Shaping an antibody Fv against a STAS domain

The starting design is an antibody Fv that sits across a helix and a partly acidic loop region of a STAS domain-containing protein from Rhodobacterales. All structures and outcomes here are computed predictions, untested by experiment.

Target: MPDIHFHALGPGRARSGEDPLIPFLIGARHAPVTISARDVPRLDAHRLQVLLVAQRQWAADGAEFRLTDLSPGFRDGLERLGLDGDHFDGEVQA

Starting design: VH: QVQLQESGPGLVKPSETLSLTCTVSGSSLSSFKVHWVRQPPGKGLEGLGVIYQSGRTRYNSALMSRVTISKDNSKSQVSLKMSSLTAADTAVYYCARSRLHPILDVWGQGTTVTVSS VL: DIQMTQSPSSLSASLGDRVTISCSASQGIIAFLNWYQQKPDGTVKLLIYYADNLESGVPSRFSGSGSGTDYTLTISSLQPEDIATYYCQQGLILPRTFGGGTKLEIK

The predicted pose of the binder on its target:
């Protein structure tokens, strides 16, 4: 069904032009989104900041924001930056 | 509705170990994080640590050698143990949950602990 | 650690007054800033999350604003039940840290 908003993060940030994460988020405003980190062993600071702002914005909108497939290395990277390794995890039950 | 309630001894002696319990009702303990926060008399709030849904813990670095947080999901209880107590550990102790990241949206009533010989 | 500075530390105001409480972070926190109310009996409640979102059940006279390092809690018309100490808290970087509190009294 086309009403699922899904984005797979690339292994690195786009080398030129706007990173595709940004137009995806703009186009999916007010709708639930799922973003997969399957291909990202460690997230760059630029895309992390975008995800943090988006998480806050989706919470304010009352819409679901999911970041999935986080590797242990990805979570360790969050902890090295002082964030909770579970920072992007939602509640287990609704 | 989710409720948290602290319990434990009101008076403990210096050098002993404090043992407090946070009892959770109205929701599964496995679905959110539980924080311990204290407030010394006339002072502000100080976070002690957090236990995650998974049972993983994180502690305030100034206190991490003396503090242990654990839980028992089947009893809906979270425990705080703090060793080597001094008068500086006299405080009201709260447990609180975070459901939405990193927001403490439900708090217990608090329990007063006095450390005195 | 991120230091949170609240001002004023205490405040006395009349019923119906507009009250403003400030909170400043030692570095940017991307509006991961929450406000809590602690009543005189010690009970603590969440008022505002993510700088400007009102928690369910909180009266609309409470509002929040701010960005970067500087945040504000406003009570548009002070009521008797607003006697409390108010704390800000940053939720971005571990450890989570609280401001020193603002004790609000009514003349």

Numbering runs sequentially along each chain. Residues marked VH or VL belong to the antibody, and all others to the target. VH faces the acidic side, where VH Arg56, VH Arg58 and VH Arg99 form salt bridges among Glu79, Asp84, Asp86 and Glu91. VL covers the helix at Leu52, Arg56 and Ala59, and its third binding loop follows Gly82 to Asp84. Each step alters the best design so far, called the template.

Step 1 swaps VH Arg56 to Asn and VL Ile93 to Glu. The arginine pairs with Glu79, Asp84 and Asp86, while the isoleucine rests against Gly82. The variant is predicted to bind worse, and it cannot be placed reliably on the target. Removing a positive charge and adding a negative one probably suits this acidic surface poorly, though either swap could be responsible.

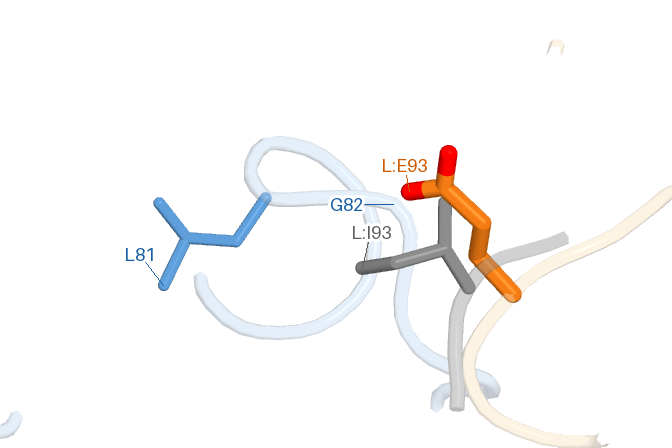
VL Ile93 to Glu near Leu81 and Gly82, with the variant laid onto the earlier pose, the old side chain gray, the new one orange and target residues blue. Only one of the repeated predictions is pictured each time, with dashes for its possible hydrogen bonds; the description keeps to bonds found in a majority of the models.

Step 2 changes VL Leu92 to Thr, at a position touching Leu52 and Leu83. Predicted affinity falls, and the binding orientation becomes uncertain. Threonine is shorter and more polar, so it likely fills the space between these two leucines less well.

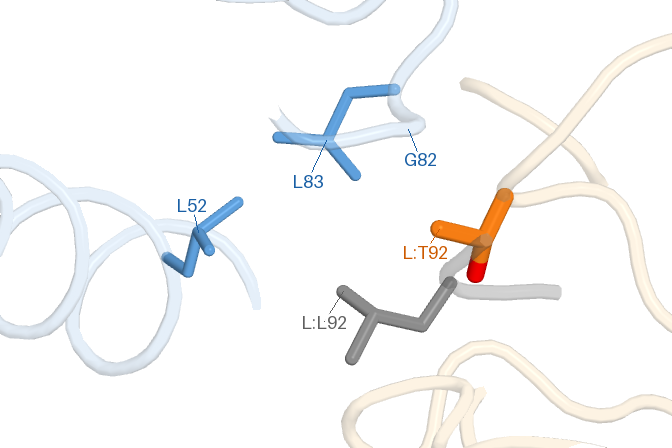
VL Leu92 to Thr, with target Leu52, Gly82 and Leu83.

Step 3 tries VL Leu92 to Val against the same pair of leucines. The modelled interaction gets weaker, again without a dependable pose. Valine is fully nonpolar, so polarity alone cannot explain both results. Valine and threonine are both short and branch next to the backbone, which suggests that leucine's reach and shape matter.

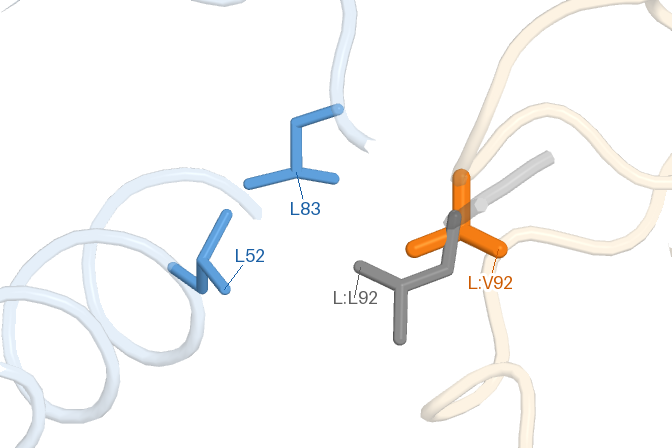
VL Leu92 to Val, with target Leu52 and Leu83.

Step 4 swaps VL Asn53 to Leu, where the asparagine only grazes Ala60. Predicted affinity rises sharply, and this variant becomes the template. The leucine lies against both Ala59 and Ala60, and neighbouring VL Asp52 gains a salt bridge with Arg56. Exposed alanines offer a small nonpolar patch, which a hydrocarbon side chain probably covers better than an amide does.

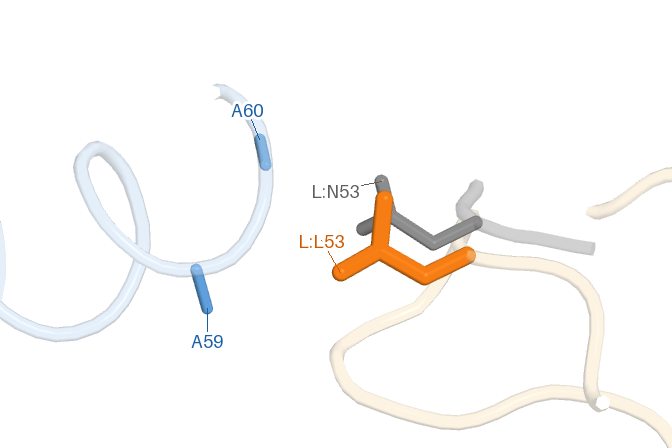
VL Asn53 to Leu, with target Ala59 and Ala60.

In step 5, VH Tyr52 to Arg replaces a residue that hydrogen-bonds to Asp84 and leans on Asp84 and Asp86. The predicted effect is negative. The arginine does form salt bridges with Glu79 and Asp84 and still touches Asp86, but VL Leu92 loses contact with Leu83. With other antibody arginines already serving these acids, another may add too little to make up for the tyrosine's fit.

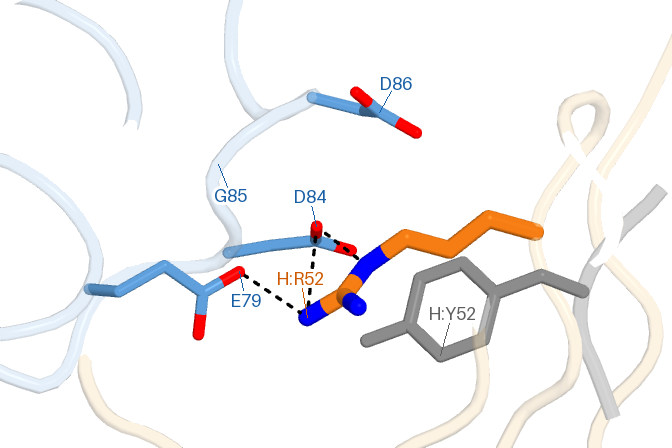
VH Tyr52 to Arg, with target Glu79, Asp84, Gly85 and Asp86.

Step 6 combines VH Leu100 to Lys with VL Phe32 to Tyr. The leucine contacts Glu91, and the phenylalanine lies against Leu52 and His87. The pair is predicted to bind better, and both swaps enter the template. Tyrosine keeps the ring contacts and adds hydrogen bonds to Gln55 and the backbone of Leu52, while the lysine hardly reaches Glu91. The added hydroxyl is a plausible source of the gain, but neither swap is tested alone.

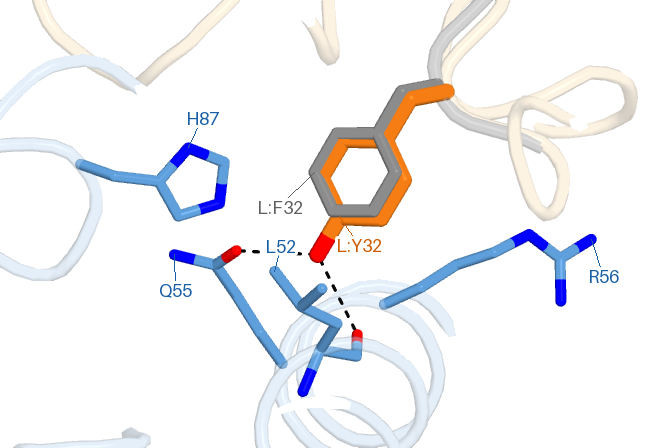
VL Phe32 to Tyr, with target Leu52, Gln55, Arg56 and His87.

Step 7 swaps VL Tyr50 to Met. The tyrosine covers Arg56 and Ala59 and shares a backbone hydrogen bond with Arg56. The modelled interaction gets much weaker. Methionine retains only the side-by-side contact with Arg56, and a new contact between VH Lys100 and Glu91 does not compensate. A broad, rigid ring probably spans this face of the helix better than a narrow, flexible chain.

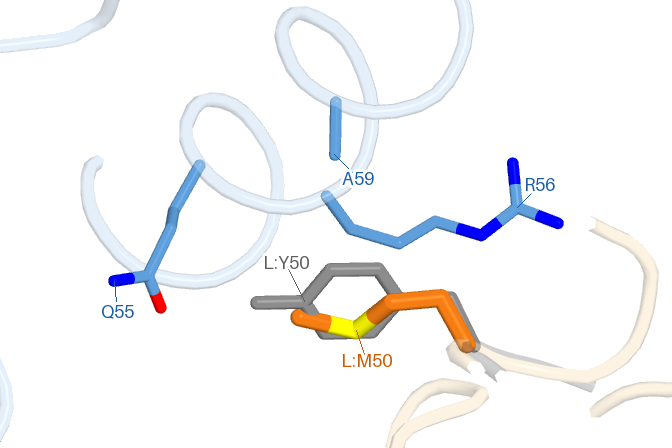
VL Tyr50 to Met, with target Gln55, Arg56 and Ala59.

Step 8 pairs VH Lys33 to Val with VL Ile93 to Leu. In the template, the lysine forms salt bridges with Asp84 and Asp86, and the isoleucine touches Gly82. Predicted affinity falls. The leucine reaches Leu83 as well as Gly82, but the valine merely brushes Glu91. VH Arg56 picks up Asp86, while the target's Arg56 trades bonds with VL Tyr50 and VL Asp52 for contacts with VL Ile30 and VL Tyr32. Losing the lysine's charge is a likely cost, although the swaps are not separated.

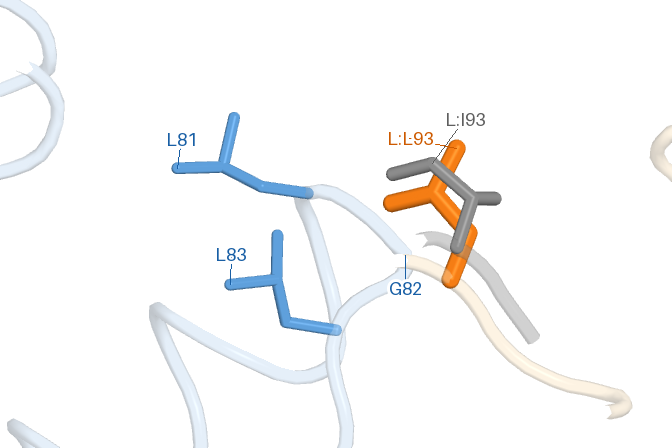
VL Ile93 to Leu, with target Leu81, Gly82 and Leu83.

Step 9 makes the swaps VL Tyr32 to Leu, VL Leu53 to Gln and VL Leu92 to Ile. The tyrosine engages Leu52, Gln55 and His87, VL Leu53 covers Ala59 and Ala60, and VL Leu92 touches Leu52. The variant is predicted to bind far worse, with no trustworthy pose. Each swap could contribute, since together they remove a hydrogen-bonding ring, put an amide back over the alanines and introduce branching next to the backbone.

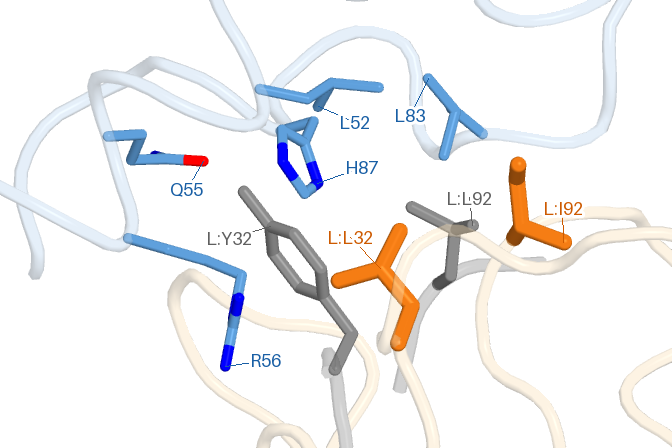
VL Tyr32 to Leu and VL Leu92 to Ile, with target Leu52, Gln55, Arg56, Leu83 and His87.

Step 10 turns to the salt bridge with Arg56, swapping VL Asp52 to Asn. Predicted affinity is about the same, and the template keeps its aspartate. The asparagine makes only glancing contact with Arg56. The salt bridge therefore seems to contribute little, which suggests that the gain in step 4 comes mainly from covering the alanines.

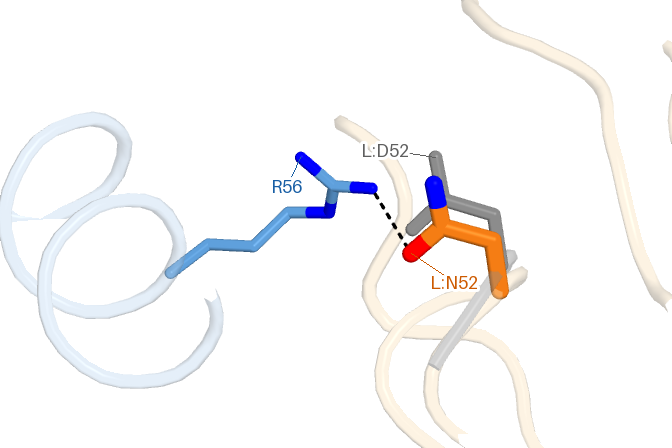
VL Asp52 to Asn, with target Arg56.

Step 11 brings together VH Pro102 to Phe, VL Ile30 to Leu and VL Ile93 to Phe. The proline has no steady partner on the target, VL Ile30 touches Leu52, and VL Ile93 touches Gly82. The modelled interaction gets stronger, and all three swaps are carried forward. VL Phe93 extends over Gly82 and Leu83, VL Leu30 stays on Leu52, and VH Phe102 makes no lasting contact. Glycine leaves backbone exposed for a flat ring to cover, which may help, but the credit belongs to the group.

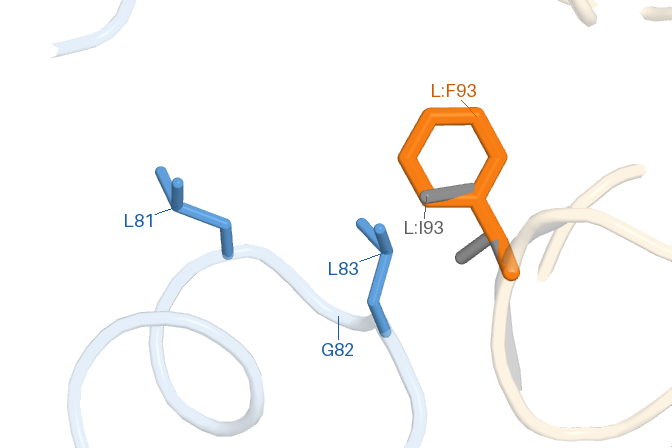
VL Ile93 to Phe, with target Leu81, Gly82 and Leu83.

Step 12 swaps VH Ser98 to Asn and VL Leu94 to Val. The serine has no regular target contact, whereas the leucine touches Leu83 and Asp84 and forms a backbone-to-backbone hydrogen bond with Gly82. The predicted effect is neutral, so the template stands. Valine gives up Leu83 but keeps Asp84 and the hydrogen bond, the asparagine finds no partner, and VH Arg56 gains a salt bridge with Glu79. A bond between backbones can survive a change of side chain, which may explain the tolerance.

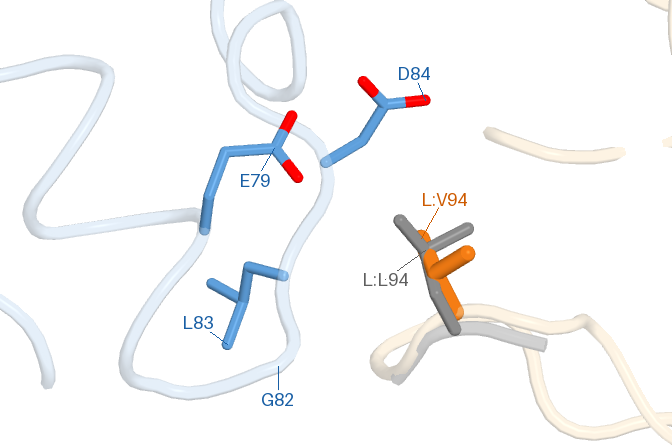
VL Leu94 to Val, with target Glu79, Gly82, Leu83 and Asp84.

Step 13 again includes VL Leu94 to Val beside the Gly82 loop, now with VH Gln53 to Arg and VH Arg99 to Glu. The glutamine has no steady contact in the template, and VH Arg99 forms a salt bridge with Glu91. This combination is predicted to bind worse. The valine keeps all the leucine's contacts, VL Arg96 pairs with Asp84, and the new arginine only skims Asp86 and Asp89 to Glu91. VH Glu99 now sits close to Glu91, making repulsion between like charges the likeliest cause.

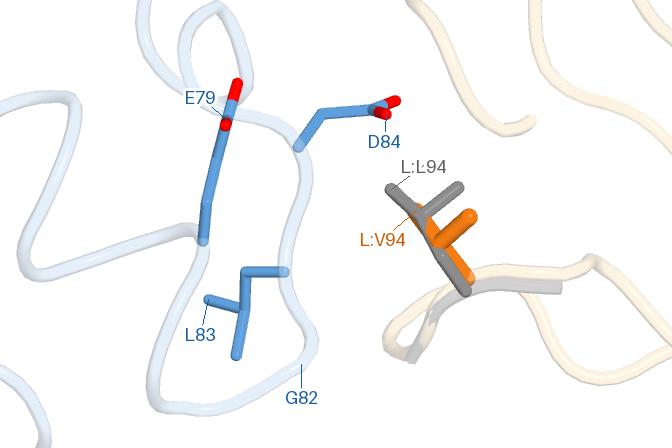
VL Leu94 to Val in this combination, with target Glu79, Gly82, Leu83 and Asp84.

Step 14 changes VL Asp52 to Ser and VL Leu92 to Pro. The aspartate pairs with Arg56, and the leucine spans Leu52 and Leu83. Predicted affinity falls steeply. Serine loses touch with the target, while proline keeps Leu83 and gains a backbone hydrogen bond with Asp84 but leaves Leu52. VH picks up contacts with Gln55, Glu79 and Asp84, and VL Tyr50 loses its hydrogen bond with Arg56. Since the aspartate's charge appears dispensable in step 10, proline is the stronger suspect.

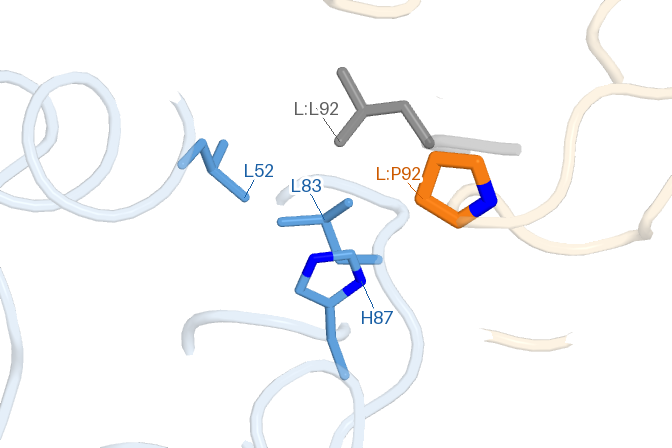
VL Leu92 to Pro, with target Leu52, Leu83 and His87.

Step 15 swaps VH Arg99 to Asn, VL Tyr50 to Asp and VL Leu53 to Val. The old residues contact Glu91, Arg56 with Ala59, and Ala59 with Ala60, respectively. The predicted effect is strongly negative. Asparagine and valine make no steady contact, and aspartate scarcely meets Arg56 despite their opposite charges. Nearby contacts reshuffle, with VL Tyr32 losing its hydrogen bond to Leu52. All three replacements are smaller and probably fall short of their partners, though their separate costs are unknown.

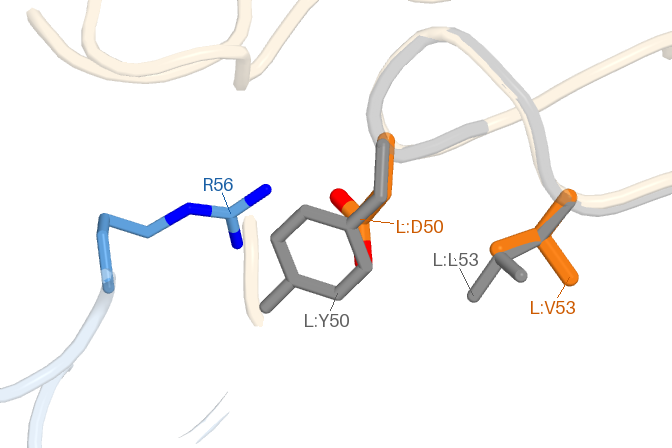
VL Tyr50 to Asp and VL Leu53 to Val near target Arg56, with the old binder laid onto the new pose.

Step 16 combines VH Arg56 to Ser, VL Leu92 to Lys and VL Arg96 to Glu. VH Arg56 pairs with Asp84, VL Arg96 lightly touches it, and VL Leu92 lies against Leu52 and Leu83. The modelled interaction gets far weaker, and no reliable arrangement emerges. Two positive charges near Asp84 vanish, one turning negative, and a charge enters a nonpolar site. Any of these could contribute.

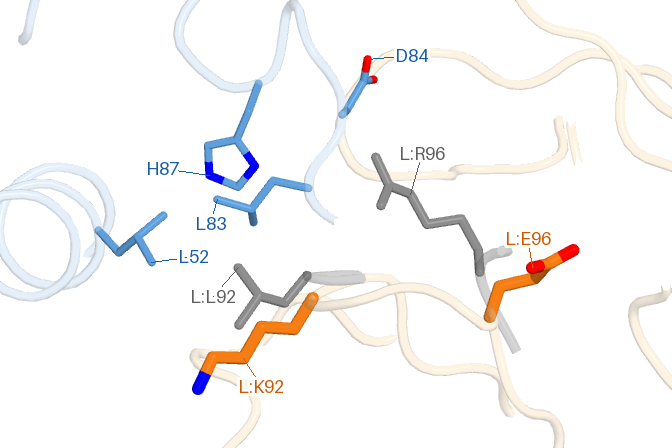
VL Leu92 to Lys and VL Arg96 to Glu, with target Leu52, Leu83, Asp84 and His87.

The best design is the template from step 11, which carries VH Leu100 to Lys, VH Pro102 to Phe, VL Ile30 to Leu, VL Phe32 to Tyr, VL Asn53 to Leu and VL Ile93 to Phe. It is predicted to bind far better than the start, and its interface is modelled with confidence.

Final design: VH: QVQLQESGPGLVKPSETLSLTCTVSGSSLSSFKVHWVRQPPGKGLEGLGVIYQSGRTRYNSALMSRVTISKDNSKSQVSLKMSSLTAADTAVYYCARSRKHFILDVWGQGTTVTVSS VL: DIQMTQSPSSLSASLGDRVTISCSASQGILAYLNWYQQKPDGTVKLLIYYADLLESGVPSRFSGSGSGTDYTLTISSLQPEDIATYYCQQGLFLPRTFGGGTKLEIK

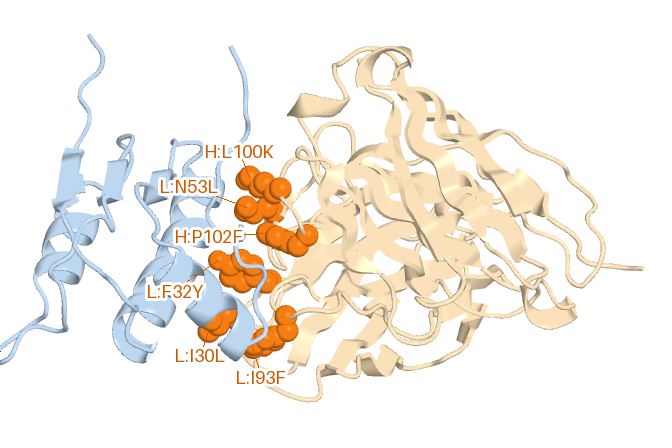
The whole final complex, with the target pale blue, the binder pale orange and side chains that differ from the start as orange spheres.

The predictions favor a binder that covers this target's helix with nonpolar and aromatic side chains. The clearest preferences, each supported by a single swap, are VL Leu53 over Ala59 and Ala60, VL Tyr50 across Arg56 and Ala59, and VL Leu92 between Leu52 and Leu83. VL Tyr32, hydrogen-bonded to Leu52 and Gln55, and VL Phe93, over Gly82 and Leu83, have support only in combination. VL Asp52 tolerates asparagine, and VL Leu94 appears to tolerate valine while its backbone holds Gly82.

On the acidic side, the predictions favor keeping VH Lys33, VH Arg56 and VH Arg99 positive, facing Asp86, Asp84 and Glu91, although each is changed only alongside other swaps. VH Arg58 on Glu79 and VH His101 on His87 remain in the interface untested. VH Tyr52 is preferred to arginine, so extra positive charge is no guarantee of a gain. The changes to avoid are those that place acids beside the target's acids, shorten or put polar groups on the leucines covering its nonpolar patches, or strip the aromatic rings from its helix.